The target was a K Homology domain-containing protein, a member of a family known for binding nucleic acids.

Target sequence: MAGTIDMKLMRYINLLSKVSGVRTTKCFLYNNQIVFAVPKNLVSKAIGKGAENVRKLKSILGKRIKIVSIPSSNSREEISRFVESIVEPVEFNMLNINNGVLTISANRQSKAALIGRNRVREKELFEILKNSFNIREFKIV

The starting design was a 66-residue minibinder: NKYMKELKKLKKKMKAIKKSASYKTLAGYLKYNQLENEWYSVLEMMYAAGQVDDDGYEELAKARKQ

Modelled complex:
């Protein structure tokens, strides 16, 4: 079963390239969306004029599509912007990283949305952070 | 309740955008997606508050599509 997820993500990456001309290796699932992380200068190309590329992807794949920018560095500020783009429109107050532990602070309602039923959103976000930045532990406070 | 009023408001906004010419623009499409994500976030808040059970959660998630 592990290979089935990887094959699906690879298929999504290839379809983005076919539809938009943008190649990336960064694709993940979050909040029932397929999220593609692409270089900042390629975000508009991936989306397309009038969102034509993402509309086509949505039509073919039957899933909502989100395009986010790859962080330009592993600084806390860039990681914070990356997380903001993934969880939008849910907001949080602060993001801190200390010894591989990433902590997000948020008000009660935002925290509920970041965790999600059965902690599904929390687990999805942790998987993204682990694979993208070698985060070993994720906390929402 | 407060959350149900918010969900109804979001659905009304999403329907209005989708019927309008603005849905064909980039800005309108992105606004529609923002409202979709807000719907699911409000649903998570309702669930955490105990206002819906698992069945209610699933029904409201499906109801957005209508």
């Amino acid at each position: 079963m592990a290979g089935t997820i990887d094959m699906k993500l690879m298929r999504y990456i290839n379809l983005l390239s076919k539809v938009s001309g943008v190649r990336t290796t960064k694709c993940f699932l979050y909040n029932n969306q397929i999220v593609f992380a692409v270089p900042k200068n390629l975000v508009s190309k991936a989306i397309g004029k009038g969102a034509e590329n993402v509309r086509k992807l949505k039509s073919i794949l039957g899933k909502r599509i989100k395009i986010v920018s790859i962080p330009s560095s592993n600084s806390r500020e860039e990681i914070s912007r990356f997380v903001e783009s993934i969880v939008e429109p849910v907001e949080f107050n602060m993001l801190n990283i200390n010894n591989g532990v990433l902590t997000i602070s948020a008000n009660r309602q935002s925290k509920a949305a970041l965790i999600g039923r059965n902690r599904v959103r929390e687990k999805e976000l942790f998987e993204i952070l682990k694979n993208s930045f070698n985060i070993r532990e994720f906390k929402i406070v | 309740n407060k959350y149900m009023k918010e969900l109804k408001k979001l659905k009304k906004k999403m329907k209005a955008i989708k019927k309008s010419a603005s849905y064909k623009t980039l800005a309108g499409y992105l606004k529609y997606n923002q409202l979709e994500n807000e719907w699911y976030s409000v649903l998570e808040m309702m669930y955490a508050a105990g206002q819906v059970d698992d069945d209610g959660y699933e029904e409201l998630a499906k109801a957005r599509k209508q």

The site on the target ran from Ala51, Arg55 and Lys58 on one side, past Gln33, Arg64 and Pro89, to Gln109, Arg117 and Arg121 on the other. The binder laid its second helix along this largely basic surface, while the preceding loop met target Arg55 and the third helix reached target Arg117.

All structures and binding outcomes here were computed, and none was measured. Each round tested replacements in the parent sequence, the best design up to that point.

## Round 1: K24E and N37W

K24E with N37W was strongly disfavored by the calculation, which found no reliable pose. Binder Lys24, in the loop, had made a backbone hydrogen bond to target Arg55. Binder Asn37, in helix 2, had hydrogen-bonded to target Gln33 and Arg64, a polar setting that may not accommodate bulky tryptophan.

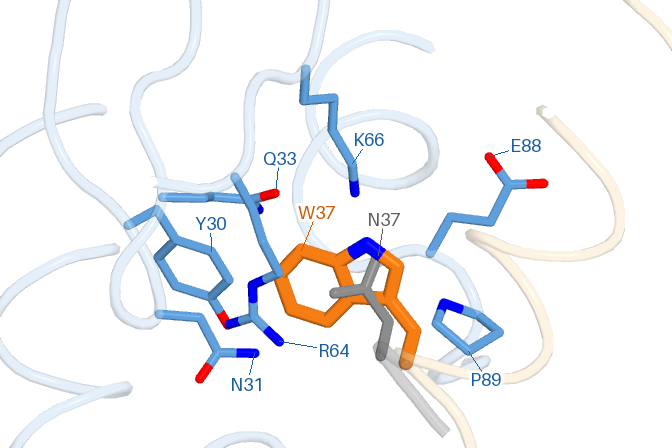
N37W near target Gln33, Arg64 and Pro89, with the old side chain gray, the new one orange and target residues blue. Each close-up shows one of several predicted models, with close polar atoms joined by dashes; the text goes by what most predictions agree on, which may be fewer bonds.

## Round 2: K24S, L26P and E36V

With K24S, L26P and E36V, predicted binding was much weaker. In helix 2, binder Val36 could not keep the glutamate's salt bridge to target Lys58, and Pro26 rested on target Ile47 and Gly50 instead of Ala51. Binder positions 24 and 25 lost their backbone bonds to target Arg55, perhaps because proline reshaped the adjoining loop.

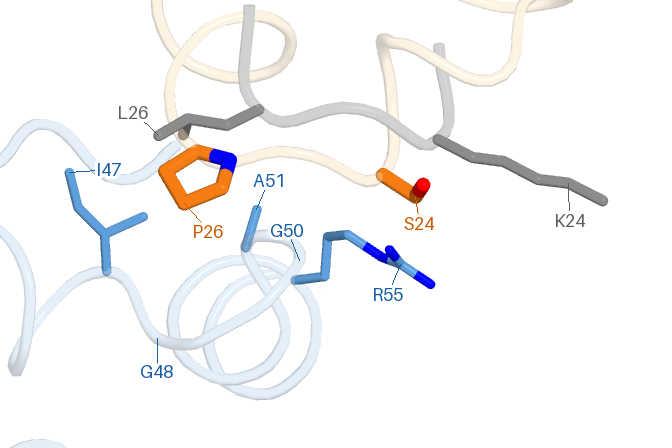
L26P and K24S near target Ile47, Gly50, Ala51 and Arg55.

## Round 3: Y40I and Y47S

The Y40I and Y47S variant was predicted to bind far more weakly and had no dependable pose. These helix 2 tyrosines had lain against target Arg64 and Arg117, respectively. Aromatic rings offer arginine a broad, flat surface, which neither replacement could supply.

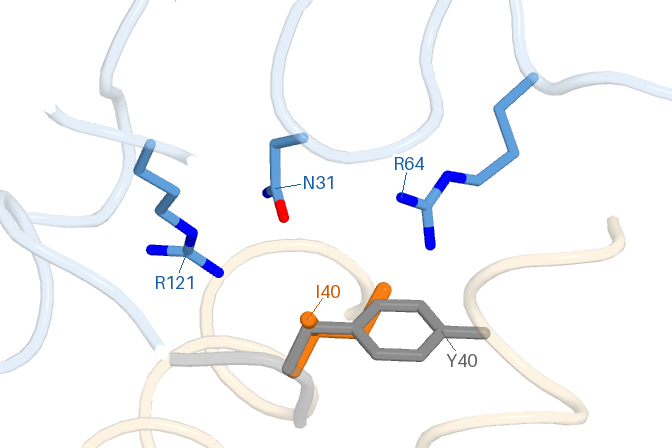
Y40I near target Asn31, Arg64 and Arg121.

## Round 4: M45L and E58Q

M45L and E58Q together lowered predicted affinity sharply. Binder Leu45 still touched target Gln109, but neutral Gln58, in helix 3, gave up the salt bridge to target Arg117. That lost charge pair was a plausible cause, although hydrogen bonds elsewhere also disappeared.

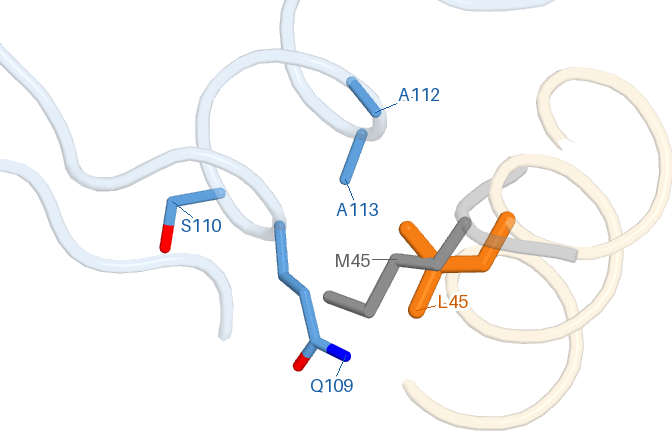
M45L near target Gln109, Ala112 and Ala113.

## Round 5: Q34R and E58D

The calculation favored Q34R with E58D. Binder Arg34, in helix 2, kept the glutamine's contact with target Pro89 and added a salt bridge to Glu88, an acidic spot on this basic surface. Binder Asp58, shorter than glutamate but still charged, retained the bridge to target Arg117. The new charge pair probably helped, even as binder Glu36 lost its bridge to target Lys58. Both replacements entered the parent sequence.

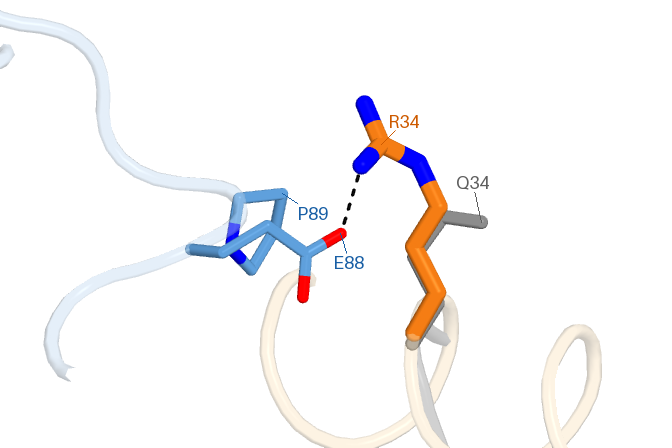
Q34R near target Glu88 and Pro89.

## Round 6: K24Q and Y47E

K24Q plus Y47E was predicted to destabilize the complex severely, leaving no credible pose. Binder Lys24 had only grazed the target in this parent, so losing the Tyr47 ring seemed the likelier cause. An acid near target Arg117 might look attractive, but glutamate lacks a flat face to pack against it.

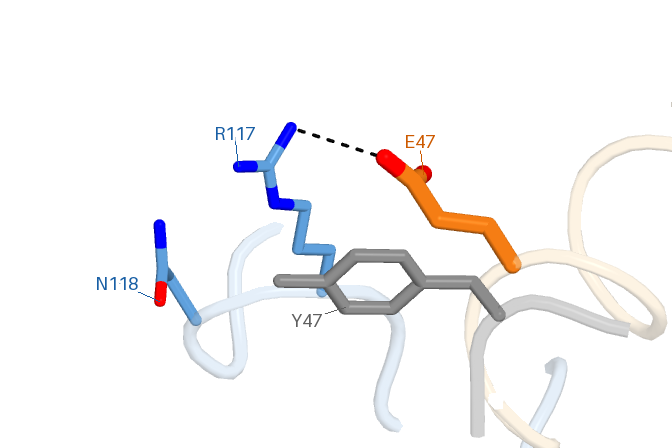
Y47E near target Arg117 and Asn118.

## Round 7: N37D and Y47F

Predicted binding was weaker with N37D and Y47F. Binder Asp37 kept the hydrogen bond to target Gln33 and formed salt bridges with Arg64 and Lys66, while binder Phe47 still lay against target Arg117. Binder Arg34 lost some packing against target Glu88, but the contacts did not clearly explain the decline.

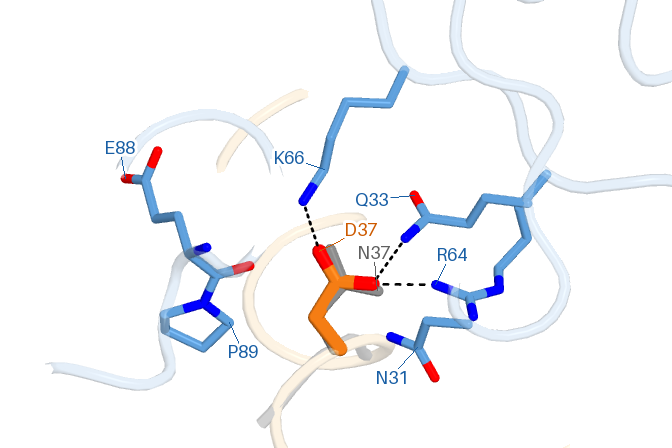
N37D near target Gln33, Arg64, Lys66 and Pro89.

## Round 8: S41D and Y57W

S41D with Y57W left predicted affinity about the same. In helix 2, binder Asp41 turned the serine's hydrogen bond with target Arg121 into a salt bridge and touched Val90. Binder Trp57 packed against target Arg117 as tyrosine had. Small losses at binder Arg34 and Asp54 may have offset the gains, and the parent sequence was kept.

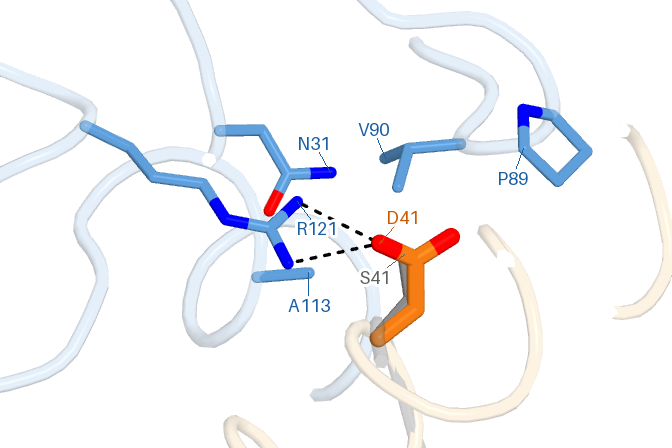
S41D near target Val90 and Arg121.

## Round 9: N37D, D54N and Y57W

Combining N37D, D54N and Y57W was heavily disfavored by the calculation, and no trustworthy pose emerged. The replacements altered the binder's hydrogen-bonding link to target Gln33 and Arg64 and two helix 3 contacts with target Arg117, including the Asp54 salt bridge. Their effects could not be separated.

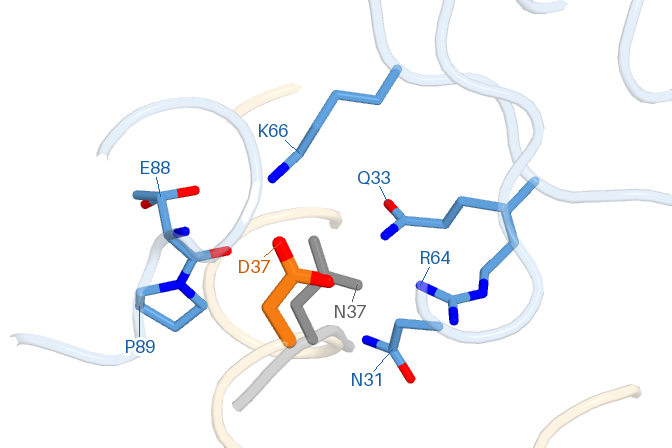
N37D laid onto the parent's pose, near target Gln33, Arg64 and Lys66.

## Round 10: Y23G and Y40P

Y23G and Y40P made predicted binding much weaker. Binder Gly23 preserved the backbone bond to target Arg55, but Pro40 touched target Asn31 instead of Arg64, and binder Ser41 lost its bond to target Arg121. Proline in mid-helix breaks backbone hydrogen bonding and may have distorted helix 2.

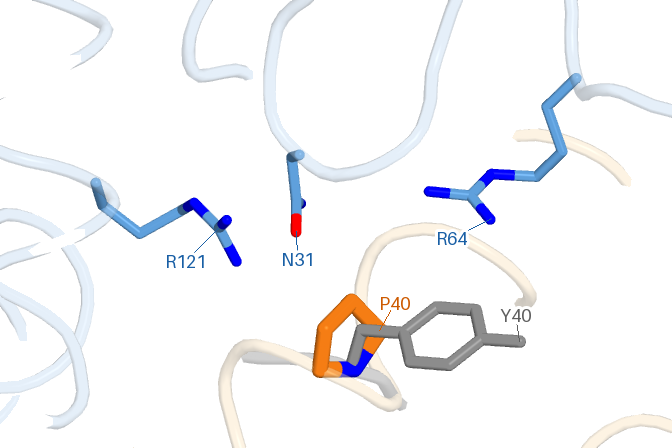
Y40P near target Asn31, Arg64 and Arg121.

## Round 11: K24Y, Y40A and D54N

The calculation was roughly indifferent to K24Y, Y40A and D54N, so the parent sequence stayed. Binder Tyr24, like the lysine, hardly reached the target, and Asn54 exchanged a salt bridge for a hydrogen bond to target Arg117. Binder Ala40 gave up packing against target Arg64, suggesting that this ring was dispensable and pointing to Y47S as the larger problem in round 3.

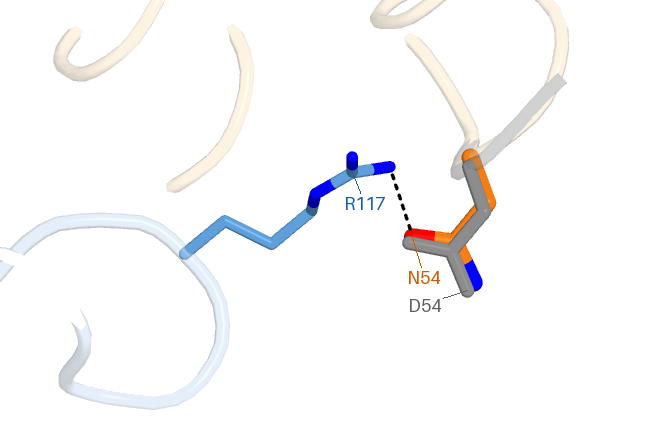
D54N beside target Arg117.

## Round 12: R34K, E44Q and Y47R

Predicted affinity fell steeply with R34K, E44Q and Y47R, and the pose became uncertain. Binder Lys34 kept the charge that had paired with target Glu88. However, neutralizing binder Glu44, which had hydrogen-bonded to the backbone of target Arg117, and putting arginine at position 47 probably brought repulsion to this basic patch.

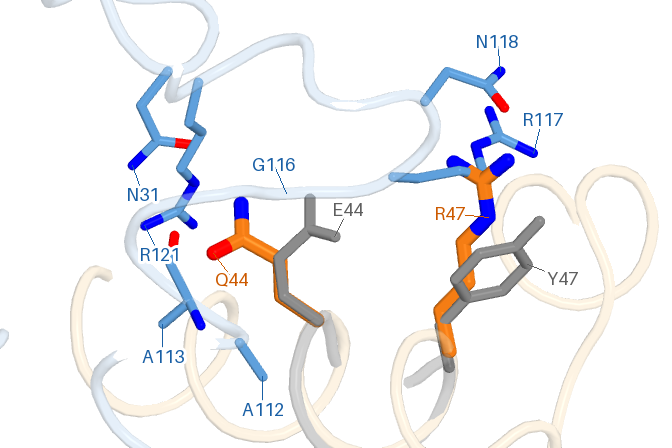
E44Q and Y47R laid onto the parent's pose, near target Gly116, Arg117 and Arg121.

## Round 13: L26A, S41D and D54N

The design carrying L26A, S41D and D54N was predicted to bind more tightly. Binder Ala26 still sat against target Gly50 and Ala51, and its smaller size may have let binder Leu30 reach target Ile47. Binder Asp41 and Glu44 both formed salt bridges with target Arg121, Asn54 hydrogen-bonded to target Arg117, and Glu36 regained its bridge to target Lys58.

S41D and D54N had each appeared in a neutral round, so the gain may have come from L26A or from the combination. All three were carried forward.

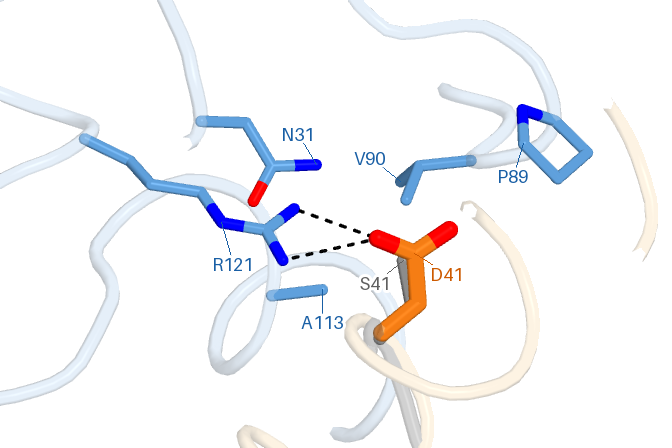
S41D near target Val90, Ala113 and Arg121.

## Round 14: E36Y and Y47F

E36Y with Y47F was predicted to destabilize the complex greatly. Binder Tyr36 touched target Arg64 but could not bridge to Lys58, while binder Phe47 kept its contact with target Arg117. Binder Tyr40 and Glu44 also lost their bonds to target Arg121, suggesting a disturbance along helix 2.

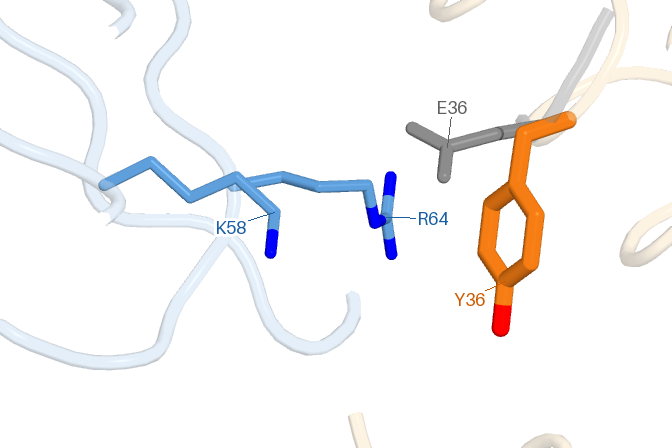
E36Y near target Lys58 and Arg64.

## Round 15: N37Y, E44I and N54Q

For N37Y, E44I and N54Q, predicted binding was far weaker, with no convincing pose. Tyrosine probably crowded binder Asn37's polar site beside target Gln33 and Arg64. Isoleucine could reproduce none of binder Glu44's bonds to target Arg117 and Arg121, and glutamine lengthened another of Arg117's partners.

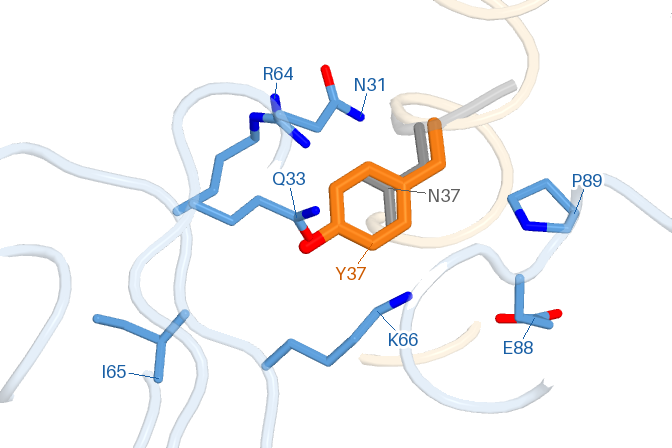
N37Y laid onto the parent's pose, near target Gln33, Arg64 and Pro89.

## Round 16: A26F, D41S and Y47H

The calculation strongly disfavored A26F, D41S and Y47H. Binder Phe26 lay against target Ser44 and Ile47 instead of Gly50 and Ala51, apparently displacing binder Leu30 from Ile47. Binder Ser41 reduced the salt bridge with target Arg121 to a hydrogen bond, and His47 offered target Arg117 a smaller ring.

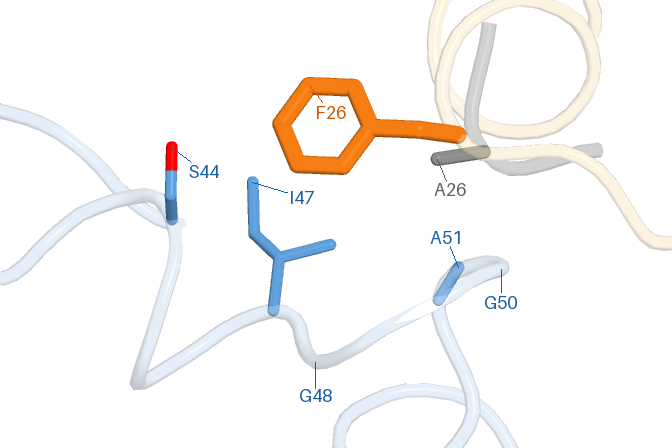
A26F near target Ser44, Ile47, Gly50 and Ala51.

## Round 17: N33E and Y40V

N33E and Y40V produced little change in predicted affinity and were not kept. In helix 2, binder Glu33 formed salt bridges with target Lys58 and Arg64, where asparagine had made scant contact. However, binder Glu36 switched its bridge from Lys58 to Arg64, and Val40 lost the tyrosine's contacts. The acids may simply have traded partners.

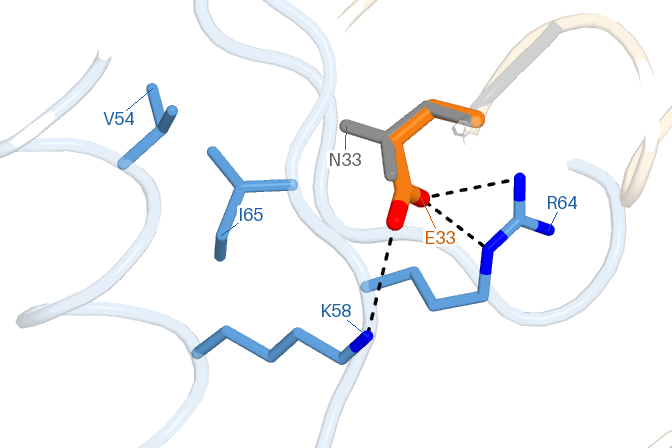
N33E near target Val54, Lys58, Arg64 and Ile65.

## What the predictions favor

The best design came from round 13 and carried L26A, Q34R, S41D, D54N and E58D. It was predicted to bind far more tightly than the starting design, with a confidently modelled interface.

Final sequence: NKYMKELKKLKKKMKAIKKSASYKTAAGYLKYNRLENEWYDVLEMMYAAGQVDNDGYDELAKARKQ

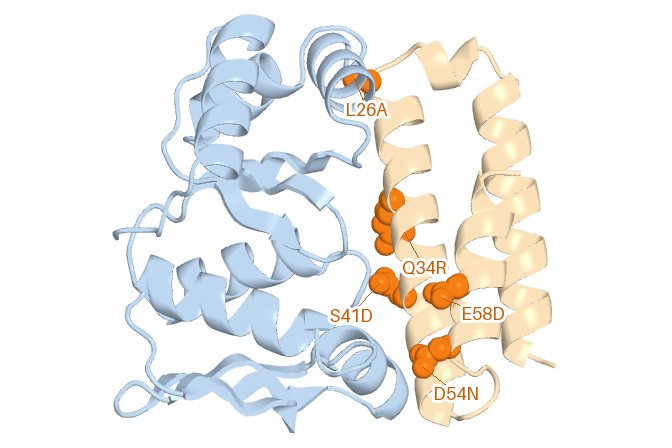
The final complex, with the target pale blue, the binder pale orange and side chains that differ from the start as orange spheres.

Because replacements always came in groups, preferences at single positions remain inferences. The predictions favored binder acids at 36, 41, 44 and 58, facing target Lys58, Arg121 and Arg117, and arginine at 34, facing target Glu88. Around target Arg117 they also favored binder Tyr47, an aromatic ring at 57 and a short hydrogen-bonding residue at 54. Near target Gly50 and Ala51, a small residue at binder position 26 suited the surface, with Tyr29 and Leu30 packing nearby.

Every variant that replaced binder Asn37 or Tyr47 had weaker predicted binding, even with conservative replacements, whereas position 40 tolerated alanine or valine. The predictions argued against proline in helix 2, a bulky ring at 26, 36 or 37, and removing the charge at 44 or 58. Extra salt bridges alone did not guarantee higher predicted affinity.